The target is a DUF5615 domain-containing protein, possibly a single domain of it, and the binder is a nanobody (VHH). The site is a helical surface with an adjoining loop and the edge of a strand.

Target sequence: MKFLLDANLSPETADFLRRLFFDAKSLIEMGLGGLDDEEVIRLARKEGRAVITFDLDFGEIFYFSDPRQRGGAIVLRLEDQRVENVNAVLEAFLDRWKSKKNLKTLGRKLIILEQDRFRIIS

Starting nanobody: DVQLQASGGGSVQAGGSLRLSCVASQNIESINNMGWYRQVPGSQRERVALIIDDFTINAGSVEGRFTISRDNAKNSIYLQMNNLKPEDSAVYYCRAFLGSAYWGQGTQVTVSS

Computed backbone of the complex, before any changes:
């Protein structure tokens, strides 16, 4: 499962996900924090990456922009946005998802991820 | 520390073409993010084109007219500029990102009407 972390997430979270054996890249680590939404979408699609972001509007644009092939997105809606909490929430979600579903299906879902729950937008 | 040498600027009439070159002091195969920026006096540098490995991104104002390319064997990137317009006149800089940004010296491009 491959991820692209939007510029509003810390590069430390990409490093954390890589320690969990996910293929994760950060726009900030790549020096690409200045890309606009269309450019980020093109990069994520070219590399076959689901996006992780705090920005609901961006996550929805990415998911809905190609109705024939949905891009996967995880939109974080957290009051506590410290890196430690973001990492813990993502780990817990990915563990639960893996136990019930194939992780590859994340590449086609829009997930709203909150502190203690998630919602799938189909 | 990456040293970059840009060249290929000059004067041309509108509708003309130029090709910019940028040579790096080291192997660029490991430098995933390289690009061209431009600046007119009194303004900030603006991005023109990026190449990330083999994926390219153009600014909207140059889409369809400019093509960035990469030659790892020559440690170089290029900018082919076609159908030039007076608003393309600027100093053009190449940039490499490797943990931080490294800039070449500028090369002047002047497009007359």
């Amino acid at each position: 499962m491959k991820f692209l972390l939007d510029a509003n997430l810390s590069p430390e979270t990409a490093d954390f996900l890589r320690r969990l054996f996910f293929d994760a890249k950060s726009l900030i680590e790549m020096g690409l924090g200045g890309l606009d939404d269309e450019e980020v979408i093109r990069l994520a699609r070219k590399e076959g990456r689901a996006v992780i972001t705090f920005d609901l509007d961006f996550g929805e644009i990415f998911y809905f922009s190609d109705p024939r092939q949905r891009g996967g997105a995880i939109v974080l809606r957290l009051e506590d946005q410290r890196v430690e909490n973001v990492n813990a929430v993502l780990e817990a979600f990915l563990d639960r998802w893996k136990s019930k579903k194939n992780l590859k299906t994340l590449g086609r879902k829009l997930i709203i991820l909150e502190q203690d729950r998630f919602r799938i937008i189909s | 520390d990456v040293q970059l040498q840009a060249s290929g600027g000059g004067s041309v009439q509108a509708g003309g073409s130029l090709r910019l070159s940028c040579v790096a002091s080291q192997n660029i195969e490991s430098i995933n993010n390289m690009g061209w920026y431009r600046q007119v006096p009194g303004s900030q540098r603006e991005r023109v084109a990026l190449i990330i490995d083999d994926f390219t991104i153009n600014a909207g104002s140059v889409e369809g007219r400019f093509t960035i390319s990469r030659d790892n064997a020559k440690n170089s990137i290029y900018l082919q500029m076609n159908n030039l317009k007076p608003e393309d006149s600027a100093v053009y800089y190449c940039r490499a990102f490797l943990g931080s940004a490294y800039w070449g010296q500028g090369t002047q491009v002047t497009v007359s009407s």

Residues are numbered sequentially along each chain, without an antibody numbering scheme. All structures, and every gain or loss in binding, are computational predictions that no experiment has checked.

On the target, the helices contribute I28, E29, M30, E39, R42, L43, K46 and E47, the loop G31, L32 and L35, and the strand K25. In the starting nanobody, N33 of CDR1 hydrogen-bonds to the backbone of target M30, and framework R47 forms a salt bridge with target E39. In CDR2, I52 rests on target L32, F55 on R42, L43 and K46, and I57 on L35 and E39. F97 of CDR3 covers target M30 and G31. Each candidate carries mutations in the nanobody and is compared with the reference, the best design up to that point, beginning with the starting sequence.

L50->W + I57->F is predicted to be severely damaging. In the reference, L50 only grazes target L32 and L35, while I57 lies against L35 and E39. The candidate has no reliable docked structure, so its contacts are unknown. Aromatic rings at both CDR2 positions may be too bulky to let the surfaces meet. Neither mutation is kept.

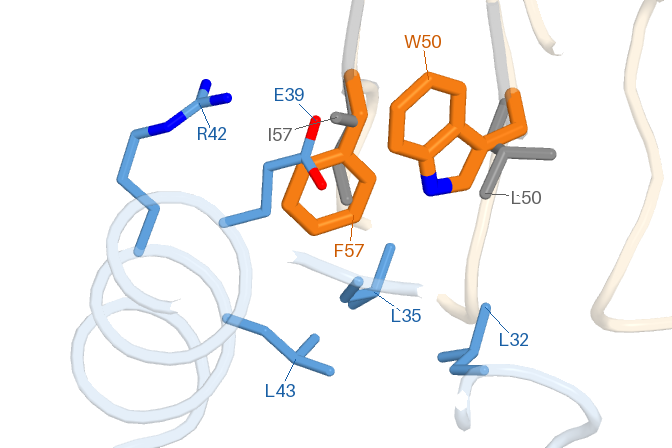
L50->W + I57->F overlaid on the reference pose near target L32, L35 and E39, with old side chains in gray, new ones in orange and target residues in blue. Only one of the repeated predictions is pictured each time, with dashes for its possible hydrogen bonds; some don't hold up in repeat predictions, and the text doesn't count them.

F55->L + I57->L is predicted to bind better. L55 retains the contacts of the phenylalanine with target R42 and L43 but gives up K46. L57 keeps L35 and E39 and also reaches R42. Arginine and glutamate have nonpolar stems beneath their charged tips, and the leucines plausibly fit these well, although their separate contributions are unknown. This candidate becomes the reference.

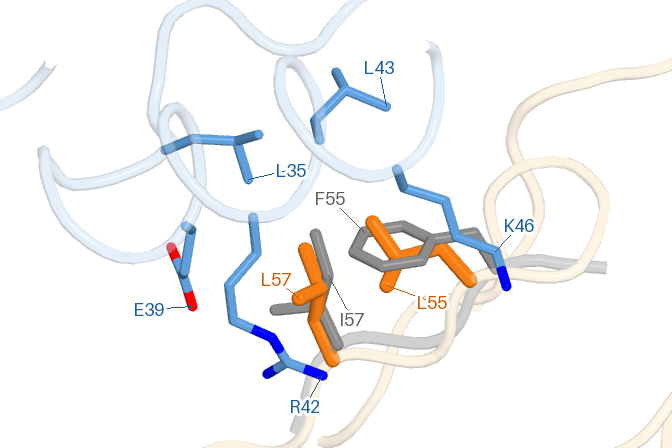
F55->L + I57->L beside target L35, E39, R42, L43 and K46.

With D54->N + F97->Y, predicted affinity is essentially unchanged. D54 forms a salt bridge with target K46, whereas the neutral asparagine only brushes that lysine. Y97 covers target M30 and G31 just as phenylalanine does. The salt bridge may be worth little, as is common for exposed ion pairs, or the mutations may offset each other. The reference stays.

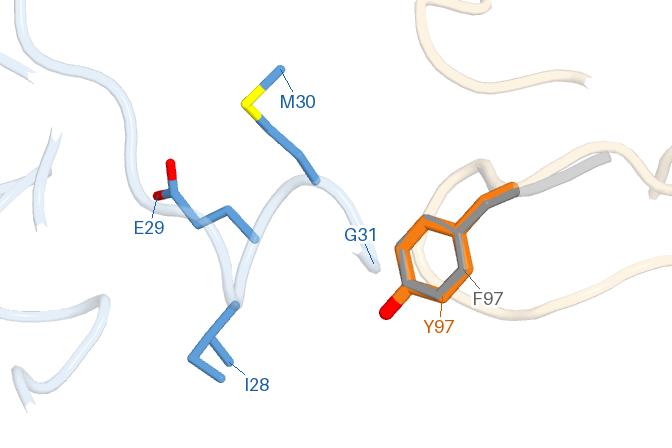
F97->Y next to target I28, E29, M30 and G31.

N33->F + F97->L is predicted to destabilize the complex greatly. In the reference, N33 hydrogen-bonds to the backbone of target M30 and G31 and leans on L32, with the F97 ring over the same stretch. The candidate cannot be placed with confidence. Phenylalanine cannot replace the amide's hydrogen bonds and leucine lacks a flat face, so either change could be responsible. Both are dropped.

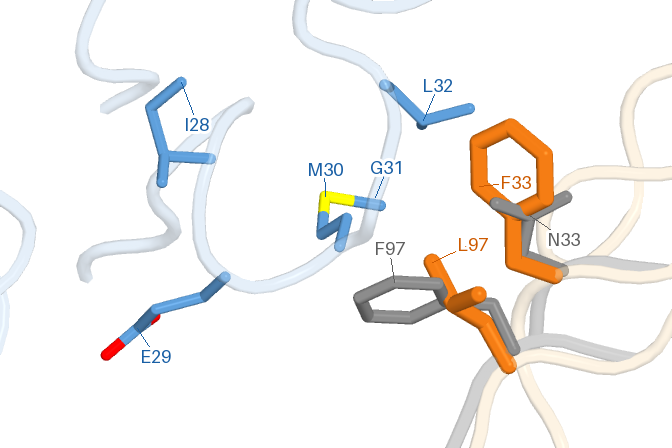
N33->F + F97->L overlaid on the reference pose at target M30, G31 and L32.

Predicted affinity rises with D53->I + F97->Y. D53 sits close to target E47, a pairing of like charges. Isoleucine removes that charge and lies against target K25, M30 and E47, and the neighboring I52 gains a contact with target L43. Y97 again reproduces the contacts of F97. Relief of repulsion and added packing at 53 are the likelier explanation, though that mutation is not tested alone. Both enter the new reference.

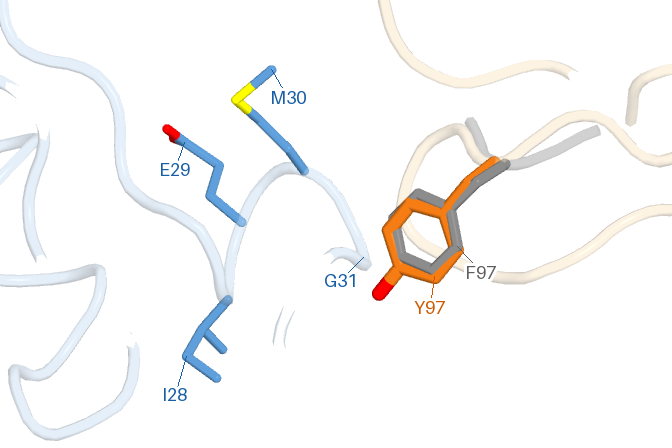
F97->Y with target residues I28 through G31.

N33->F + Y97->M is predicted to bind far worse, and is discarded. No dependable pose emerges. As before, the mutations remove the amide that bonds to the backbone of target M30 and G31, together with the ring that covers them. Flexible methionine fares no better than leucine, but both are paired with F33, which could account for the loss by itself.

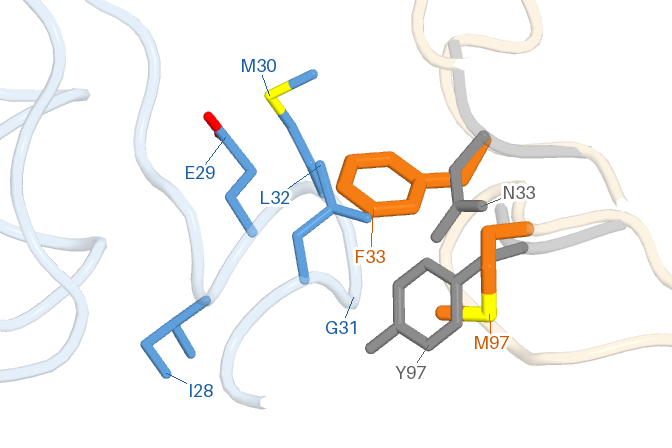
N33->F + Y97->M superimposed on the reference pose near target M30, G31 and L32.

For T56->E + L57->R, predicted affinity falls sharply. In the reference, the backbone of T56 hydrogen-bonds to target R42 and L57 rests on target E39. Glutamate and arginine look like complementary partners for those residues, yet the candidate yields no credible complex. Charged groups are costly to strip of water, and this patch may be better served by nonpolar contact. The reference is retained.

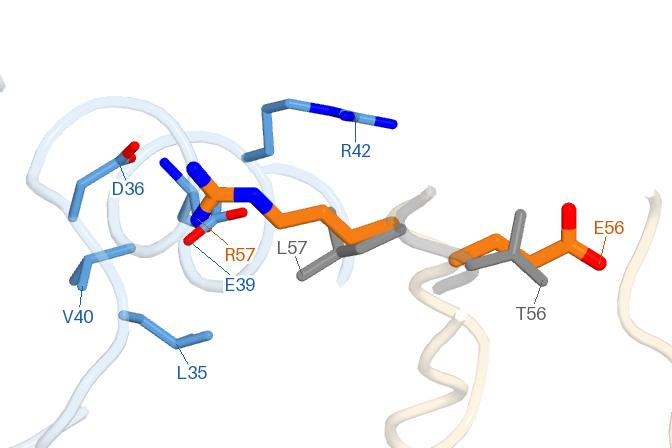
T56->E + L57->R overlaid on the reference pose by target L35, E39 and R42.

I53->L + L55->A is predicted to be highly damaging. L53 touches the same target residues as isoleucine, but A55 loses R42 and L43, keeping K46 and making a backbone hydrogen bond to E47. Nanobody N32 gains contact with target M30, and D54 bonds through its backbone to target E47 while bringing its own negative charge close. Meanwhile T56 loses its bond to target R42, and L57 leaves E39. The pattern suggests that CDR2 shifts when position 55 is too small to fill its place. The pair is not kept.

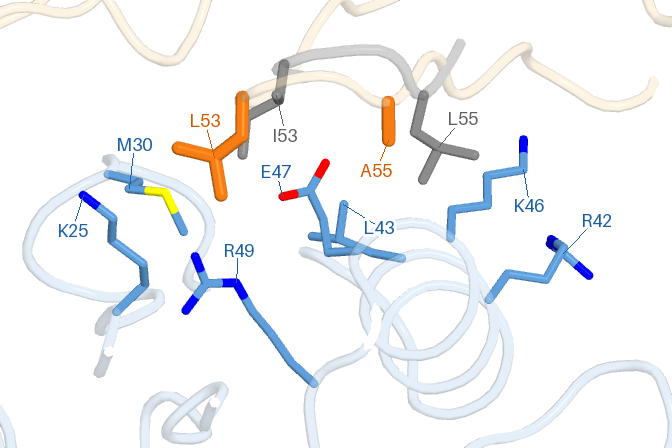
I53->L + L55->A among target K25, M30, R42, L43, K46 and E47.

The candidate L57->P + Y97->H has much lower predicted affinity and is set aside. Its binding geometry is uncertain. Proline replaces the leucine lying on target E39 and constrains the backbone, while histidine offers target M30 and G31 a smaller, more polar ring. Separate parts of the interface change at once, and the loss cannot be assigned to either.

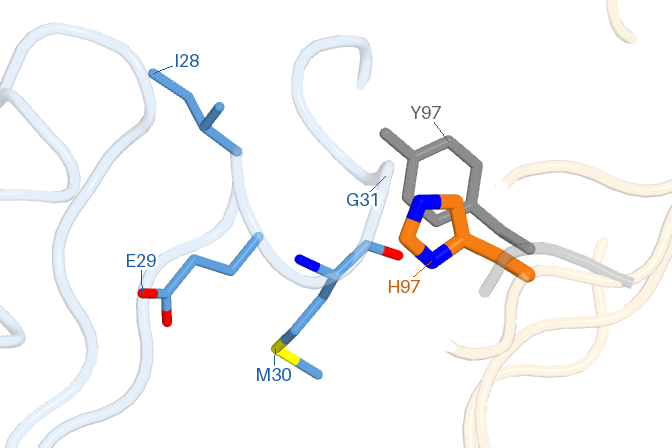
Y97->H alongside target I28, E29, M30 and G31.

T56->P + Y97->F is predicted to be tolerated, with no clear gain. P56 preserves the backbone hydrogen bond to target R42; since proline has no amide hydrogen, this points to the carbonyl as the partner. F97 covers target M30 and G31 as tyrosine does, suggesting that the hydroxyl adds little. I53 loses its contact with target M30 at no evident cost. The reference is unchanged.

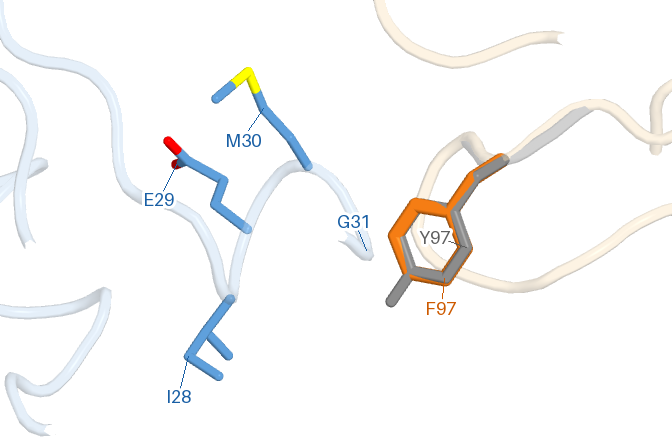
Y97->F beside target I28, E29, M30 and G31.

L55->F + L57->I, which restores the starting residues at both positions, is predicted to bind much worse. Locally little seems amiss: F55 contacts target R42, L43 and K46, as L55 does in the current reference, and I57 touches L35 as well as E39. However, I53 loses target M30 and E47, and T56 loses its bond to R42. The altered shapes may seat the rest of CDR2 less well. The leucines stay.

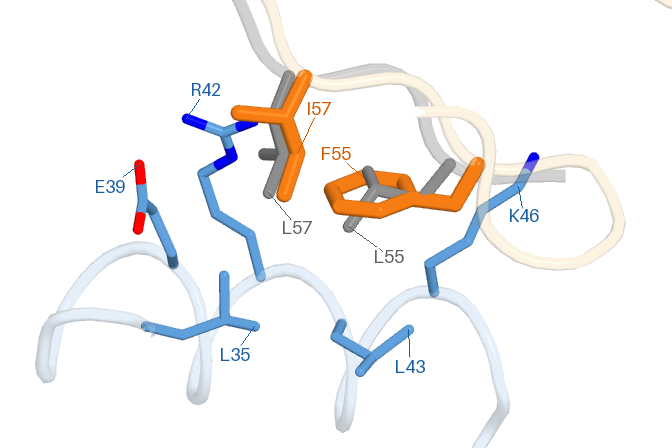
L55->F + L57->I against target L35, E39, R42, L43 and K46.

Predicted affinity is lower for D54->N + L55->F. Where D54 now only skims target K46, N54 makes a backbone hydrogen bond to target E47, and N32 picks up target M30. F55 has the same partners as leucine, but N33 loses target L32 and the bond from T56 to target R42 disappears again. That recurring loss suggests the ring at 55 disturbs its neighbor. This candidate is not adopted.

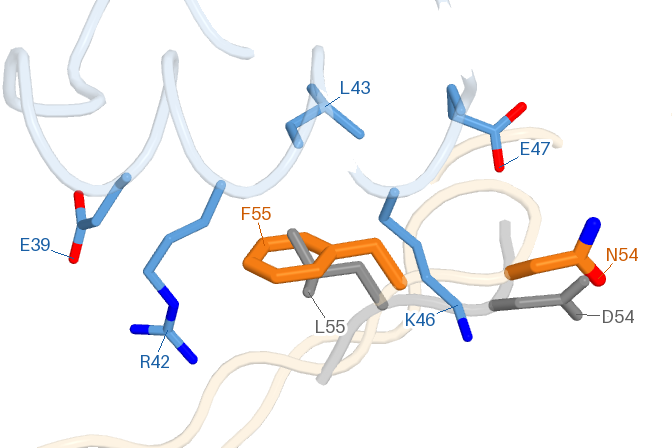
D54->N + L55->F near target R42, L43, K46 and E47.

I52->A + I53->Y is predicted to destabilize the complex substantially. A52 still touches target L32 but no longer reaches L43. Y53 keeps the contacts with target K25, M30 and E47 and adds a hydrogen bond to K25. That bond may not make up for a gap between the target's leucines, or the tyrosine may itself fit poorly. Both isoleucines are retained.

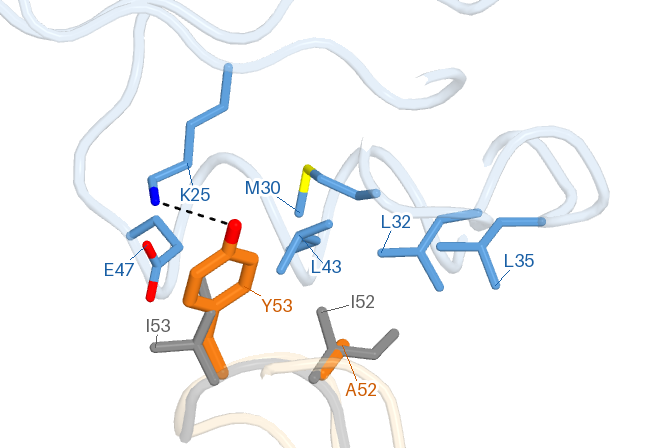
I52->A + I53->Y with target K25, M30, L32, L43 and E47.

N32->D + D54->N is predicted to be advantageous. Nanobody N32 makes only glancing contact with target K25 and M30, whereas D32 forms a salt bridge with K25 and settles against M30. N54 exchanges a marginal contact with target K46 for a hydrogen bond to E47, and I53 lets go of M30. In effect, a negative charge moves from near a glutamate to beside a lysine. Earlier candidates with N54 show no gain, which hints at a role for D32 without isolating it. The pair is carried into the new reference.

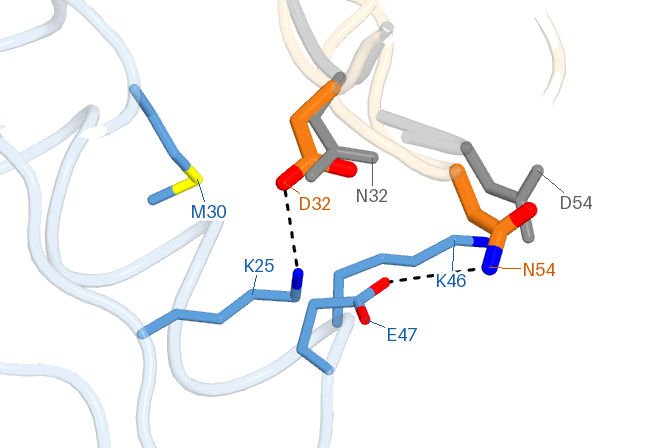
N32->D + D54->N beside target K25, M30, K46 and E47.

With L50->G + T56->Y, predicted affinity drops steeply and no trustworthy pose is found. L50 has little contact with target L32 and L35, and T56 binds target R42 through its backbone, so the reference contacts do not readily explain the result. Glycine may remove internal support for CDR2, or tyrosine may crowd it. The reference stands.

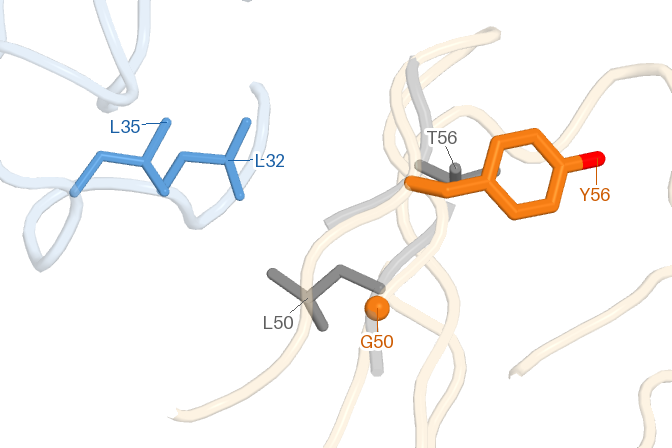
L50->G + T56->Y with target L32 and L35.

N33->Y + Y97->R is predicted to be very damaging, leaving no well-defined complex. N33 in the reference bonds to the backbone of target M30 and lies on L32, where a much longer tyrosine is unlikely to match its geometry. Arginine also puts a charge where the ring covers target M30 and G31. Either could disrupt this patch, and neither is kept.

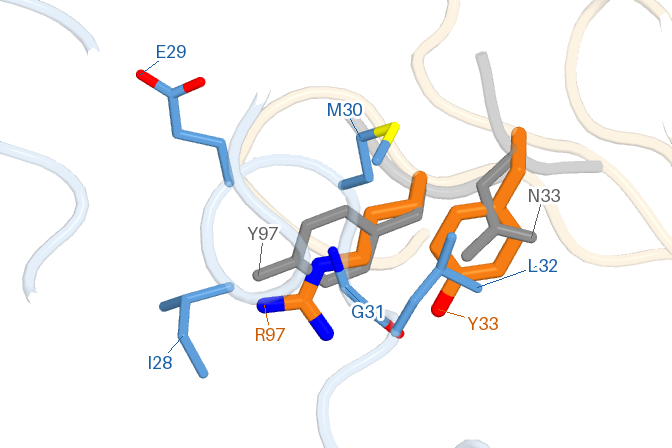
N33->Y + Y97->R overlaid on the reference pose at target M30, G31 and L32.

L55->D + L57->I is predicted to bind far more weakly and is rejected. The model gives no convincing placement. L55 lies across target R42, L43 and K46; aspartate might seem to suit the basic residues, but it is short and offers no nonpolar cover for L43. Isoleucine also changes the branching of the side chain that meets target E39, and may share the blame.

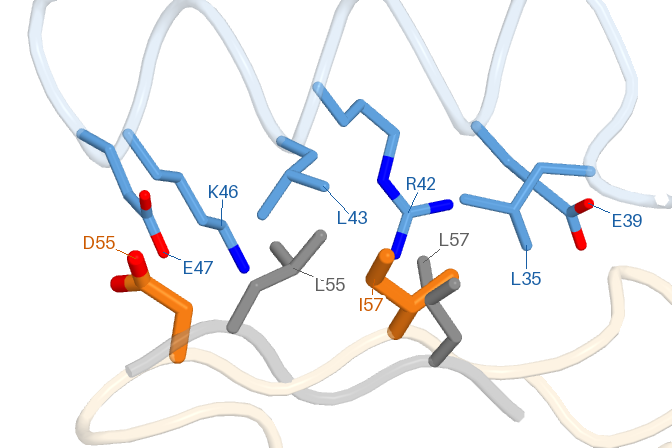
L55->D + L57->I near target E39, R42, L43 and K46.

For L55->W + L57->K, predicted affinity is far lower, again without a reliable pose. Tryptophan is much bulkier than the leucine on target R42, L43 and K46. Lysine could in principle pair with target E39, but nanobody R47 already does so in the reference, and a further positive charge may be unwelcome so near target R42. The reference remains.

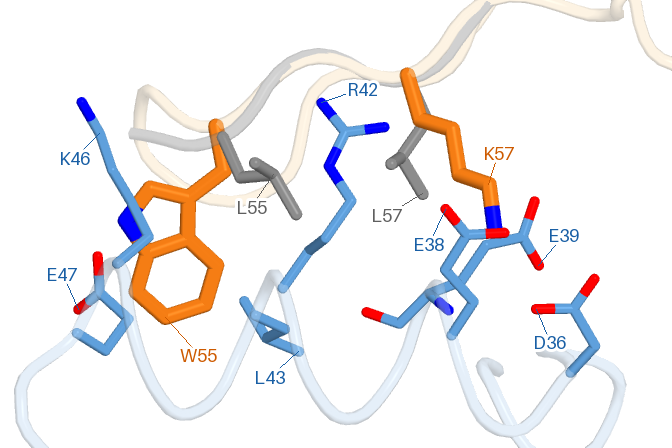
L55->W + L57->K superimposed on the reference pose by target E39, R42, L43 and K46.

The best design overall carries N32->D + D53->I + D54->N + F55->L + I57->L + F97->Y. It is predicted to bind far better than the starting nanobody, and its interface is modelled with confidence.

Final nanobody: DVQLQASGGGSVQAGGSLRLSCVASQNIESIDNMGWYRQVPGSQRERVALIIINLTLNAGSVEGRFTISRDNAKNSIYLQMNNLKPEDSAVYYCRAYLGSAYWGQGTQVTVSS

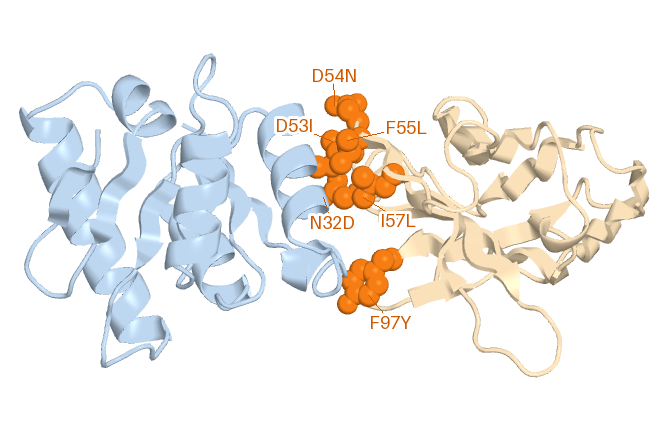
The whole final complex, with the target in pale blue, the nanobody in pale orange and side chains that differ from the start as orange spheres.

The predictions favor a CDR2 with medium-sized aliphatic side chains: I52 across target L32 and L43, I53 on K25 and E47, L55 on R42, L43 and K46, and L57 on E39. Position 56 adds a backbone bond to target R42, which both threonine and proline support. At target M30 and the adjoining loop, they favor the small hydrogen-bonding N33 and a phenylalanine or tyrosine at 97. Around this core, the preferred polar residues are D32 facing target K25, a neutral N54 facing target E47, and the unvaried framework R47 facing target E39.

The predictions argue against an acid at 53, a shortened side chain at 52, aromatics at 33, and either removing or enlarging the leucine side chain at 50. They also disfavor candidates with small, aromatic or charged residues at 55, or with charges or rings at 57. Because the mutations come in pairs, these cautions are inferences for any single position. Overall, the modelled site favors close nonpolar packing against its helical face, even where the target residues are charged, with salt bridges placed at the edges.